# A nanobody interface with MJ0448

The target was the uncharacterized protein MJ0448 from Methanocaldococcus jannaschii.

Target sequence: MIKILVDNTAYKKFFAQHGFSALIEINNKRILFDAGQNSITLRENLRLFNEKEGFDYIVLSHGHYDHCDGLKYVIENDLINGKVIAHKDAFLDKYAGNRYIGIDEEIKEYLLKKADLEIIEEPYKIDKDIIVSGYVPREYEYEMEEFQCIKDGKRVKDEVNDDMFLIAKGILITGCSHSGIINVVEYGKKLSEIKGVLGGFHLVGVSDNYLNRIVDYFKSQDFWIMPMHCTGFKALTKLSQLNNFVYGHVGKIIGI

Starting nanobody, numbered sequentially along the chain: QVQLVESGGGMVQPGGSLRLSCAASGFTFSDYRMSWVRRAPGKGPEWVSTISWSGGSTSYADSVKGRFTISRDNAKNTLYLQMNSLKPEDTALYYCARDEIYYGSGFDYWGQGTQVTVSS

Modelled complex:
Amino acid sequence: MIKILVDNTAYKKFFAQHGFSALIEINNKRILFDAGQNSITLRENLRLFNEKEGFDYIVLSHGHYDHCDGLKYVIENDLINGKVIAHKDAFLDKYAGNRYIGIDEEIKEYLLKKADLEIIEEPYKIDKDIIVSGYVPREYEYEMEEFQCIKDGKRVKDEVNDDMFLIAKGILITGCSHSGIINVVEYGKKLSEIKGVLGGFHLVGVSDNYLNRIVDYFKSQDFWIMPMHCTGFKALTKLSQLNNFVYGHVGKIIGI
Amino acid sequence: QVQLVESGGGMVQPGGSLRLSCAASGFTFSDYRMSWVRRAPGKGPEWVSTISWSGGSTSYADSVKGRFTISRDNAKNTLYLQMNSLKPEDTALYYCARDEIYYGSGFDYWGQGTQVTVSS
Repeated sequence: MIKILVDNTAYKKFFAQHGFSALIEINNKRILFDAGQNSITLRENLRLFNEKEGFDYIVLSHGHYDHCDGLKYVIENDLINGKVIAHKDAFLDKYAGNRYIGIDEEIKEYLLKKADLEIIEEPYKIDKDIIVSGYVPREYEYEMEEFQCIKDGKRVKDEVNDDMFLIAKGILITGCSHSGIINVVEYGKKLSEIKGVLGGFHLVGVSDNYLNRIVDYFKSQDFWIMPMHCTGFKALTKLSQLNNFVYGHVGKIIGI
Repeated sequence: QVQLVESGGGMVQPGGSLRLSCAASGFTFSDYRMSWVRRAPGKGPEWVSTISWSGGSTSYADSVKGRFTISRDNAKNTLYLQMNSLKPEDTALYYCARDEIYYGSGFDYWGQGTQVTVSS
């Protein structure tokens, strides 16, 4: 079972916020994939789902504040029962222009010093039905927002090498797809059969040429799509015309 | 009401060819991904081939790759399977199936099937 906990769109009594989070429950494991932007939204949406238990795994799709800073609630309420899985670059200081967009410093310090942190670059199996991708190869051309990070005291281009996805029983879950959504899906196909793709496709601000290529790509696929979060309104209006489109929002429950 | 009607089955010698057809009605055919699935005697269903709604993308089971070709004619609401170099192990009841996209539920409508018998 997959529950959408944080997204830019919410259904009825749920709370919307810029960010992403999903709860995955299978094989007696509770996995939190991203935590959204802040404590209050994550807390209230968990409460509305009547979710009170801690998490056996926490997976960080990448090191941006709108995916990680809801971890303040999780940390303060002692809800980490096991491992935190991330790429090492998730913890870099990250910027969009002059704006800091990385993980809150207090949260970053806790994760690095006190959490049971599993740093990965290769595919990581949580069990027979659950794979975390690790680094996503960039084999297809894509458009990405310009990001920077600090490496060795220097401001450099951030390729967001920490962008990762999770597959649970053929359902691919992505945070923002900063490695390019085609790269995410094509790498996911090498790791598992794909039945559906949900999360942020990061198509906000892309060229019309690239957007049309993405629409044509998904039109030819044999799985459903649930684009959310950073996908963007223009992209959603085009993707919603596809027969394999599913409307996503906070409050959505996906059976697996 | 959704209807899928398969035809073109029959008896053929090993190495022979058949062309299966599936007539679709009761839905907008060009909006759906379609598949062929077969059931050999005493066995469960085996996926054979899938084609995208436009016909631009196809996929095949390893057991039929290079011998079978899936196609569609959206103007005629018809799905096809060209089967060449047929083997005794291709003997099965062949179904046309519509893929239900939402929540990855698989195939939601099936035809009655058409029998293919490859006799040695």

All structures and binding outcomes here were computed from models, not measured.

## The binder's CDR loops

Round 1 combined p.Gly55Lys in CDR2 with p.Gly104Glu in CDR3, and the predicted effect was neutral. Neither the starting nanobody nor this more charged variant could be placed reliably on the target, so the start remained the current lead.

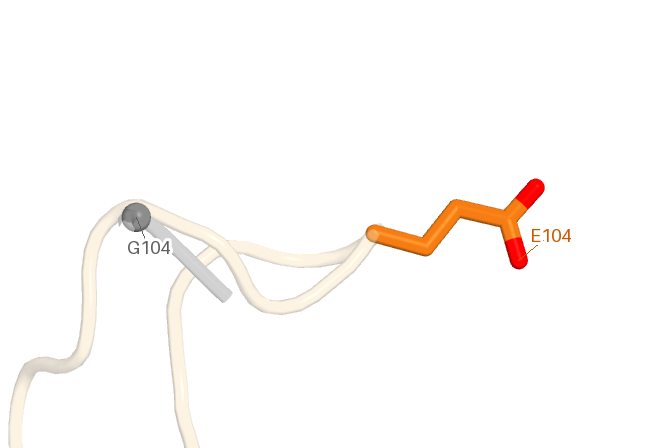
The p.Gly104Glu site, with the old binder overlaid on the new pose (old residue gray, new orange); target residues, blue in other close-ups, are too distant to appear. Each close-up shows one of several predicted models, with close polar atoms joined by dashes; the text goes by what most predictions agree on, which may be fewer bonds.

In round 2, p.Thr28Glu in CDR1, p.Lys65Glu in the framework and p.Ile101Thr in CDR3 left predicted binding equally poor. The pose remained uncertain, and none was kept.

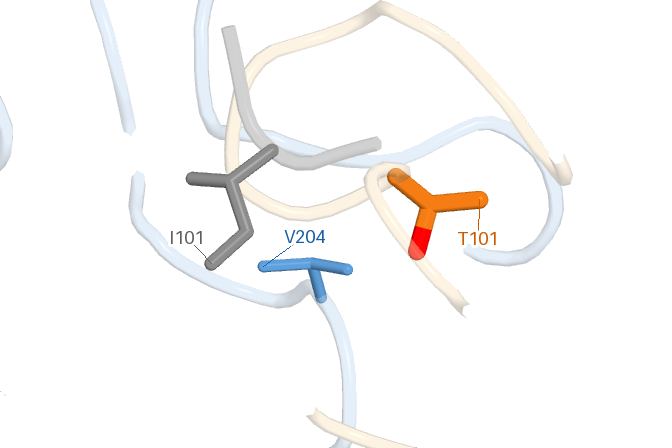
The p.Ile101Thr site with target Val204, the old binder overlaid on the new pose.

Round 3 tested p.Ile101Thr alone, with no predicted gain. A smaller, polar side chain here was not enough to define a binding mode.

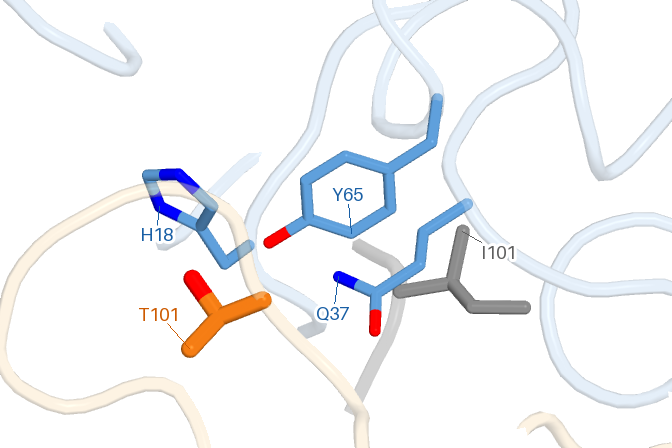
The p.Ile101Thr site with target His18, Gln37 and Tyr65, the old binder overlaid on the new pose.

The neighboring mutation p.Tyr102Trp, in round 4, was also predicted to be neutral. The larger ring did not settle the pose, and the current lead stood.

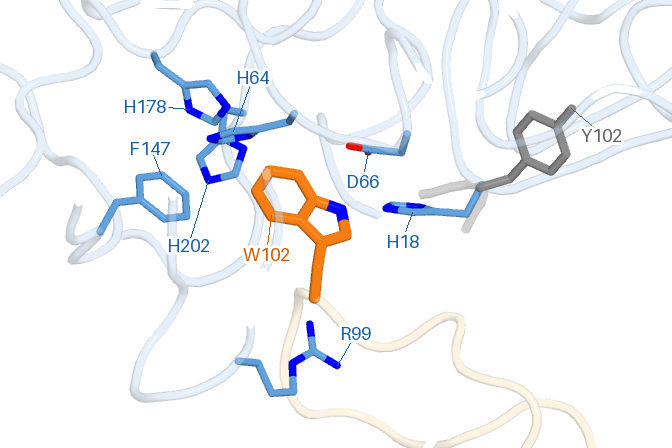
The p.Tyr102Trp site with target His18, Asp66, Arg99 and Phe147, the old binder overlaid on the new pose.

In round 5, p.Trp53Leu in CDR2 was predicted to strengthen binding and gave a new current lead. Its placement was still unreliable, so no contact could explain the gain.

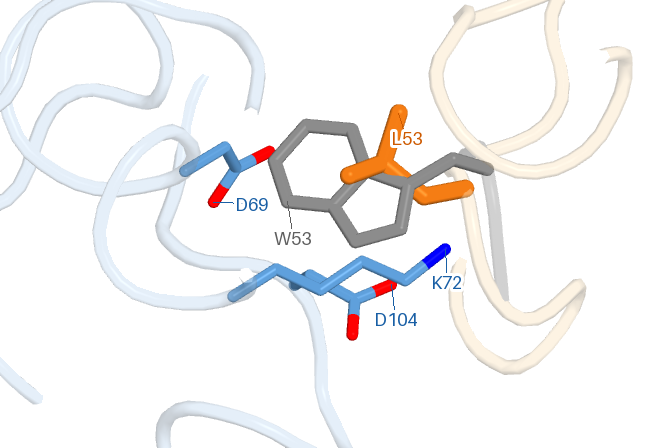
The p.Trp53Leu site with target Asp69, Lys72 and Asp104, the old binder overlaid on the new pose.

Round 6 joined the reversion p.Leu53Trp to p.Ile101Thr, p.Tyr102Trp, p.Gly104Glu and p.Gly106Tyr in CDR3. The predicted effect was positive, and all were carried forward.

A defined interface now emerged. Binder Trp53 lay against target Asp69, Lys72, Asp104, Glu106 and Ile107, while binder Trp102 nestled among target Tyr65, Ala96, Arg99, Ile101 and Phe147. A broad indole ring can cover both hydrophobic groups and the carbon stems of charged residues. Binder Thr101 packed against target His18 and hydrogen-bonded to it, whereas binder Glu104 and Tyr106 found no lasting partner. Since neither p.Ile101Thr nor p.Tyr102Trp had helped alone, the gain may have required a combination.

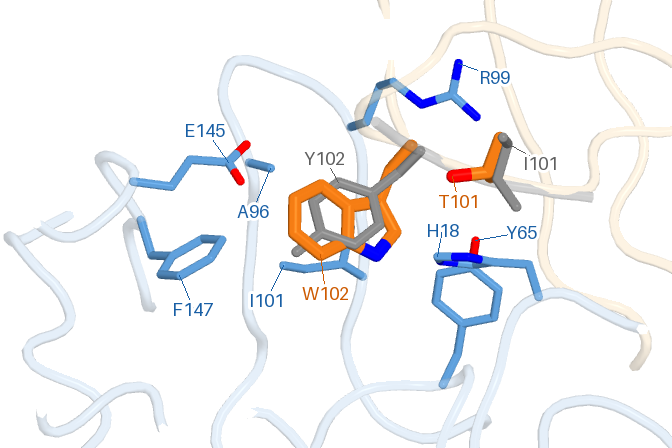
Mutations p.Tyr102Trp and p.Ile101Thr with target His18, Tyr65, Ala96, Arg99, Ile101 and Phe147.

Round 7 paired p.Gly56Ser in CDR2 with p.Trp102Val and was predicted to weaken binding greatly. Binder Gly56 had only grazed target Glu105, whereas Trp102 had filled a partly aromatic site, and the variant could no longer be placed reliably. Valine was probably too small to replace the indole, although the serine may have contributed. Both were discarded.

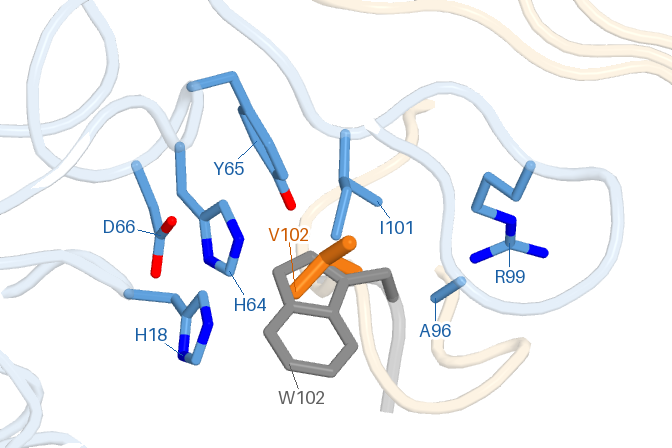
The p.Trp102Val site with target Tyr65, Ala96, Arg99 and Ile101.

## CDR1, the framework and the target's helices

In round 8, p.Ser30Asp in CDR1, p.Lys65Glu and the reversion p.Tyr106Gly were predicted to boost binding greatly, and this variant became the current lead.

Binder Ser30 had hydrogen-bonded to Lys72 on a target helix; aspartate kept the backbone bond and added the attraction of a salt bridge. Binder Lys65 had sat near the like charge of target Arg155, whereas glutamate removed that repulsion and lightly brushed target Asn98. Binder position 106 made no persistent contact either way. Elsewhere, binder Asp31 gained packing against target Ile40 and a hydrogen bond to its backbone, and binder Glu100 bonded to the backbone of target His18. Better charge matching was a plausible cause, but no single mutation could be credited.

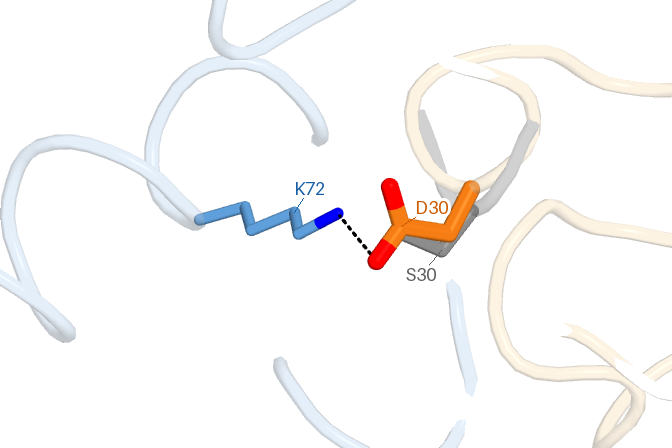
The p.Ser30Asp site with target Lys72.

Round 9 introduced p.Thr28Glu and p.Ser35Asn in CDR1, with a strongly negative predicted effect. Where binder Thr28 had hardly reached target Ile40, glutamate packed against it and formed a salt bridge with target Arg43. Binder Ser35 had lacked a steady partner, and asparagine only skimmed target Arg99. Meanwhile, binder Glu100 lost its packing and hydrogen bond with target His18 and its backbone bond to target Tyr65. The pair was dropped.

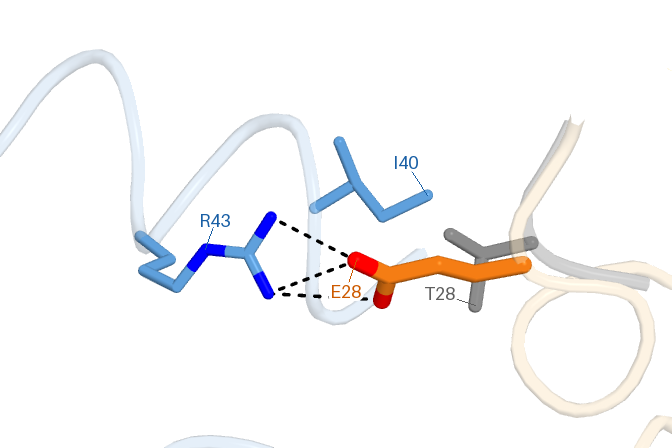
The p.Thr28Glu site with target Ile40 and Arg43.

On its own in round 10, p.Thr28Glu was predicted to strengthen binding slightly and was kept. The longer, acidic side chain again reached target Ile40 and Arg43, and binder Asp31 gained packing against target Asn38. This comparison implicated p.Ser35Asn in the preceding loss, perhaps because the bulkier amide disturbed the seating of CDR3.

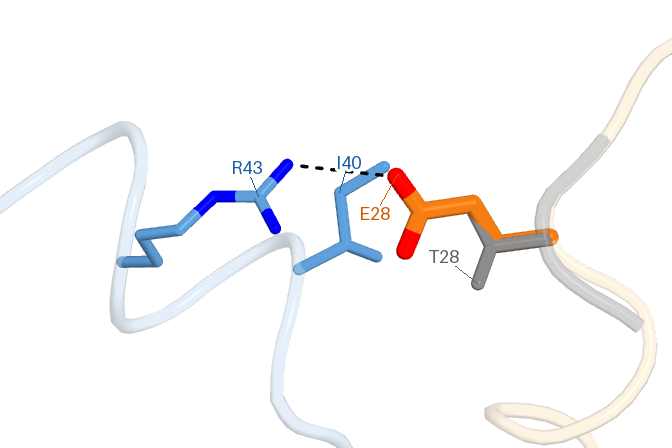
The lone p.Thr28Glu mutation with target Ile40 and Arg43.

## Around target Tyr65, Arg99 and Tyr100

Round 11 brought p.Arg33Trp in CDR1, p.Thr50Val in CDR2 and p.Tyr103His in CDR3, and predicted binding was essentially unchanged.

Binder Arg33 had rested on target Tyr65 and hydrogen-bonded to the backbone of target Tyr100. Tryptophan packed against both tyrosines and target Asp69, bonding to the aspartate instead. Binder Val50 pressed closer to target Arg99 than threonine had, and binder His103 traded packing against target His18 and Val204 for a hydrogen bond to target Glu145. Among other shifts, binder Trp53 gained a bond to target Asp69, while binder Glu28 and Asp31 lost their packing with target Ile40. Gains and losses apparently cancelled, and the current lead stayed.

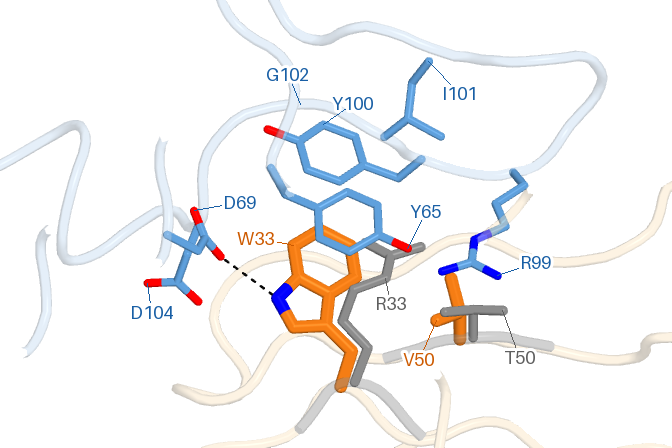
Mutations p.Arg33Trp and p.Thr50Val with target Tyr65, Asp69, Arg99 and Tyr100.

In round 12, p.Glu28Gln and p.Arg33Met were predicted to diminish binding and were not kept. The neutral replacements preserved packing against target Ile40 and Tyr65, respectively, but gave up the salt bridge to target Arg43 and the bond to the backbone of target Tyr100. Packing also shifted elsewhere in CDR1 and CDR3. The missing polar contacts may have caused the decline, though their shares could not be separated.

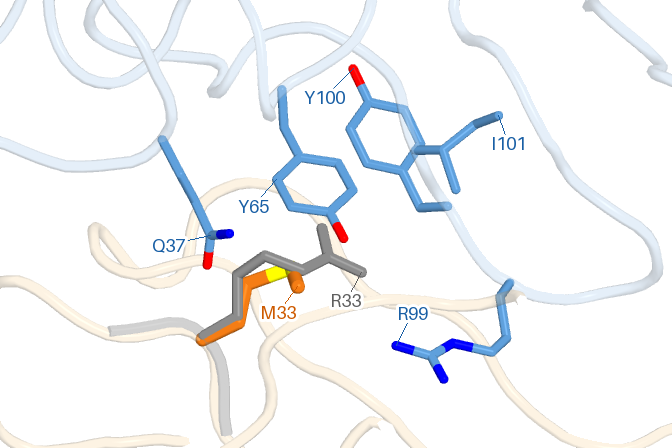
The p.Arg33Met site with target Gln37, Tyr65, Arg99 and Tyr100.

For p.Arg33Lys with p.Thr50Arg, in round 13, the predicted effect was strongly negative. No reliable pose remained, and both were discarded. Lysine kept the charge but lacked arginine's flat hydrogen-bonding group, while the new arginine put bulk and positive charge where binder Thr50 had grazed target Arg99. Either could have disrupted the fit.

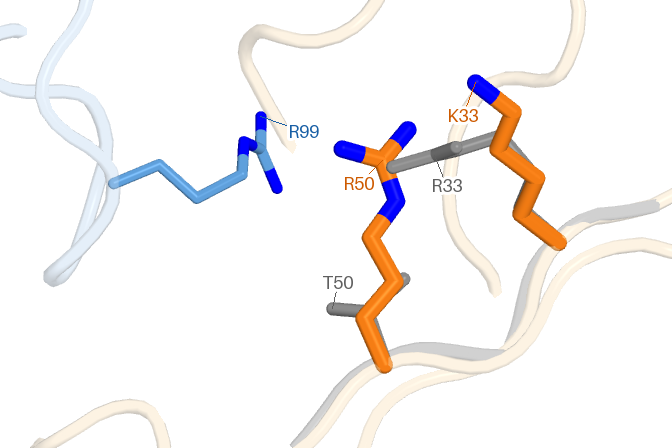
Mutations p.Arg33Lys and p.Thr50Arg with target Arg99, the old binder overlaid on the new pose.

Round 14 combined p.Thr50Val and p.Thr58Lys in CDR2; the pair was predicted to boost binding and entered the current lead. Valine, shaped like threonine but nonpolar, brushed target Tyr100 as well as Arg99. Binder position 58 stayed in marginal contact with that tyrosine. The clearer change was at binder Ser59, which shifted its packing from target Arg99 to Tyr95 and bonded to the backbone of target Asn98. The benefit may therefore have been indirect.

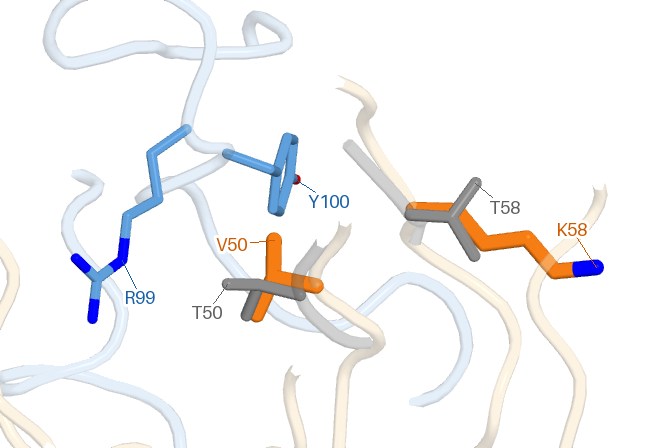
Mutations p.Thr50Val and p.Thr58Lys with target Arg99 and Tyr100.

## The rim of the interface

In round 15, p.Glu28Tyr and p.Tyr32His in CDR1, together with p.Lys58Tyr and p.Tyr103His, were predicted to strengthen binding and were retained.

Binder Tyr28 still lay against target Ile40 but could not form the salt bridge, suggesting that charge there was dispensable. Binder His32 kept a faint contact with target Asn38 and lost one with Ile40, while binder Tyr58 skimmed target Tyr100 as lysine had. Binder His103 exchanged tyrosine's firmer packing for light contact with target His18, Glu145, His202 and Val204. These contacts did not explain the improvement.

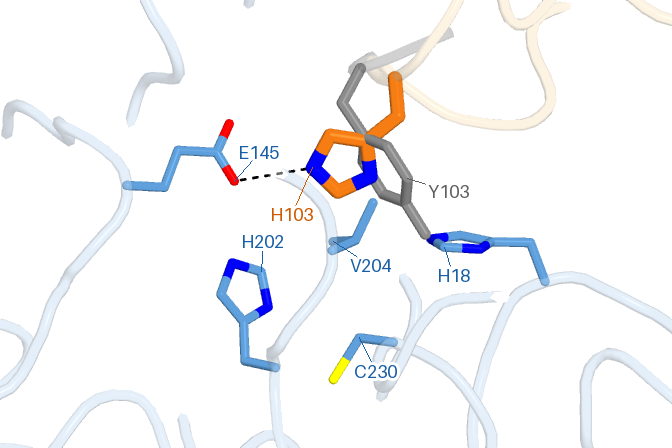
The p.Tyr103His site with target His18, Glu145, His202, Val204 and Cys230.

## The whole interface

The round 15 design was the best overall, predicted to bind far more strongly than the start and modeled in a well-defined pose.

Final sequence: QVQLVESGGGMVQPGGSLRLSCAASGFYFDDHRMSWVRRAPGKGPEWVSVISWSGGSYSYADSVEGRFTISRDNAKNTLYLQMNSLKPEDTALYYCARDETWHESGFDYWGQGTQVTVSS

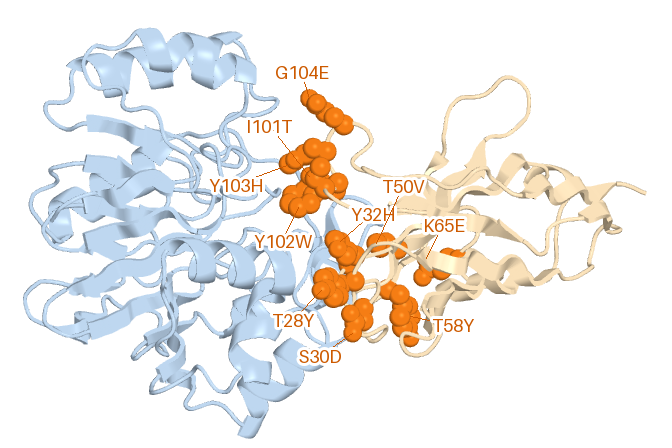
The final complex, with the target pale blue, the binder pale orange and side chains that differ from the start as orange spheres.

The predictions favored large aromatic side chains at the core: binder Trp102 among target Tyr65, Ile101 and Phe147 and, in the defined pose, binder Trp53 beside target Lys72 and Ile107. They also favored acids facing the target's bases, with binder Asp30 and Asp31 at target Lys72 and binder Asp99 at target Arg99. Polar residues supplied hydrogen bonds, from binder Glu100 and Thr101 to target His18, binder Ser52 and Ser54 to target Asp104, and binder Arg33 and Ser59 to the target backbone around Tyr100. Binder position 28 accepted glutamate or tyrosine, both long enough to pack against target Ile40.

The models argued against asparagine at binder position 35. Less certainly, because the mutations came in groups, they disfavored valine at 102, methionine or lysine at 33, and positive charge at 50 or 65, each near a target arginine.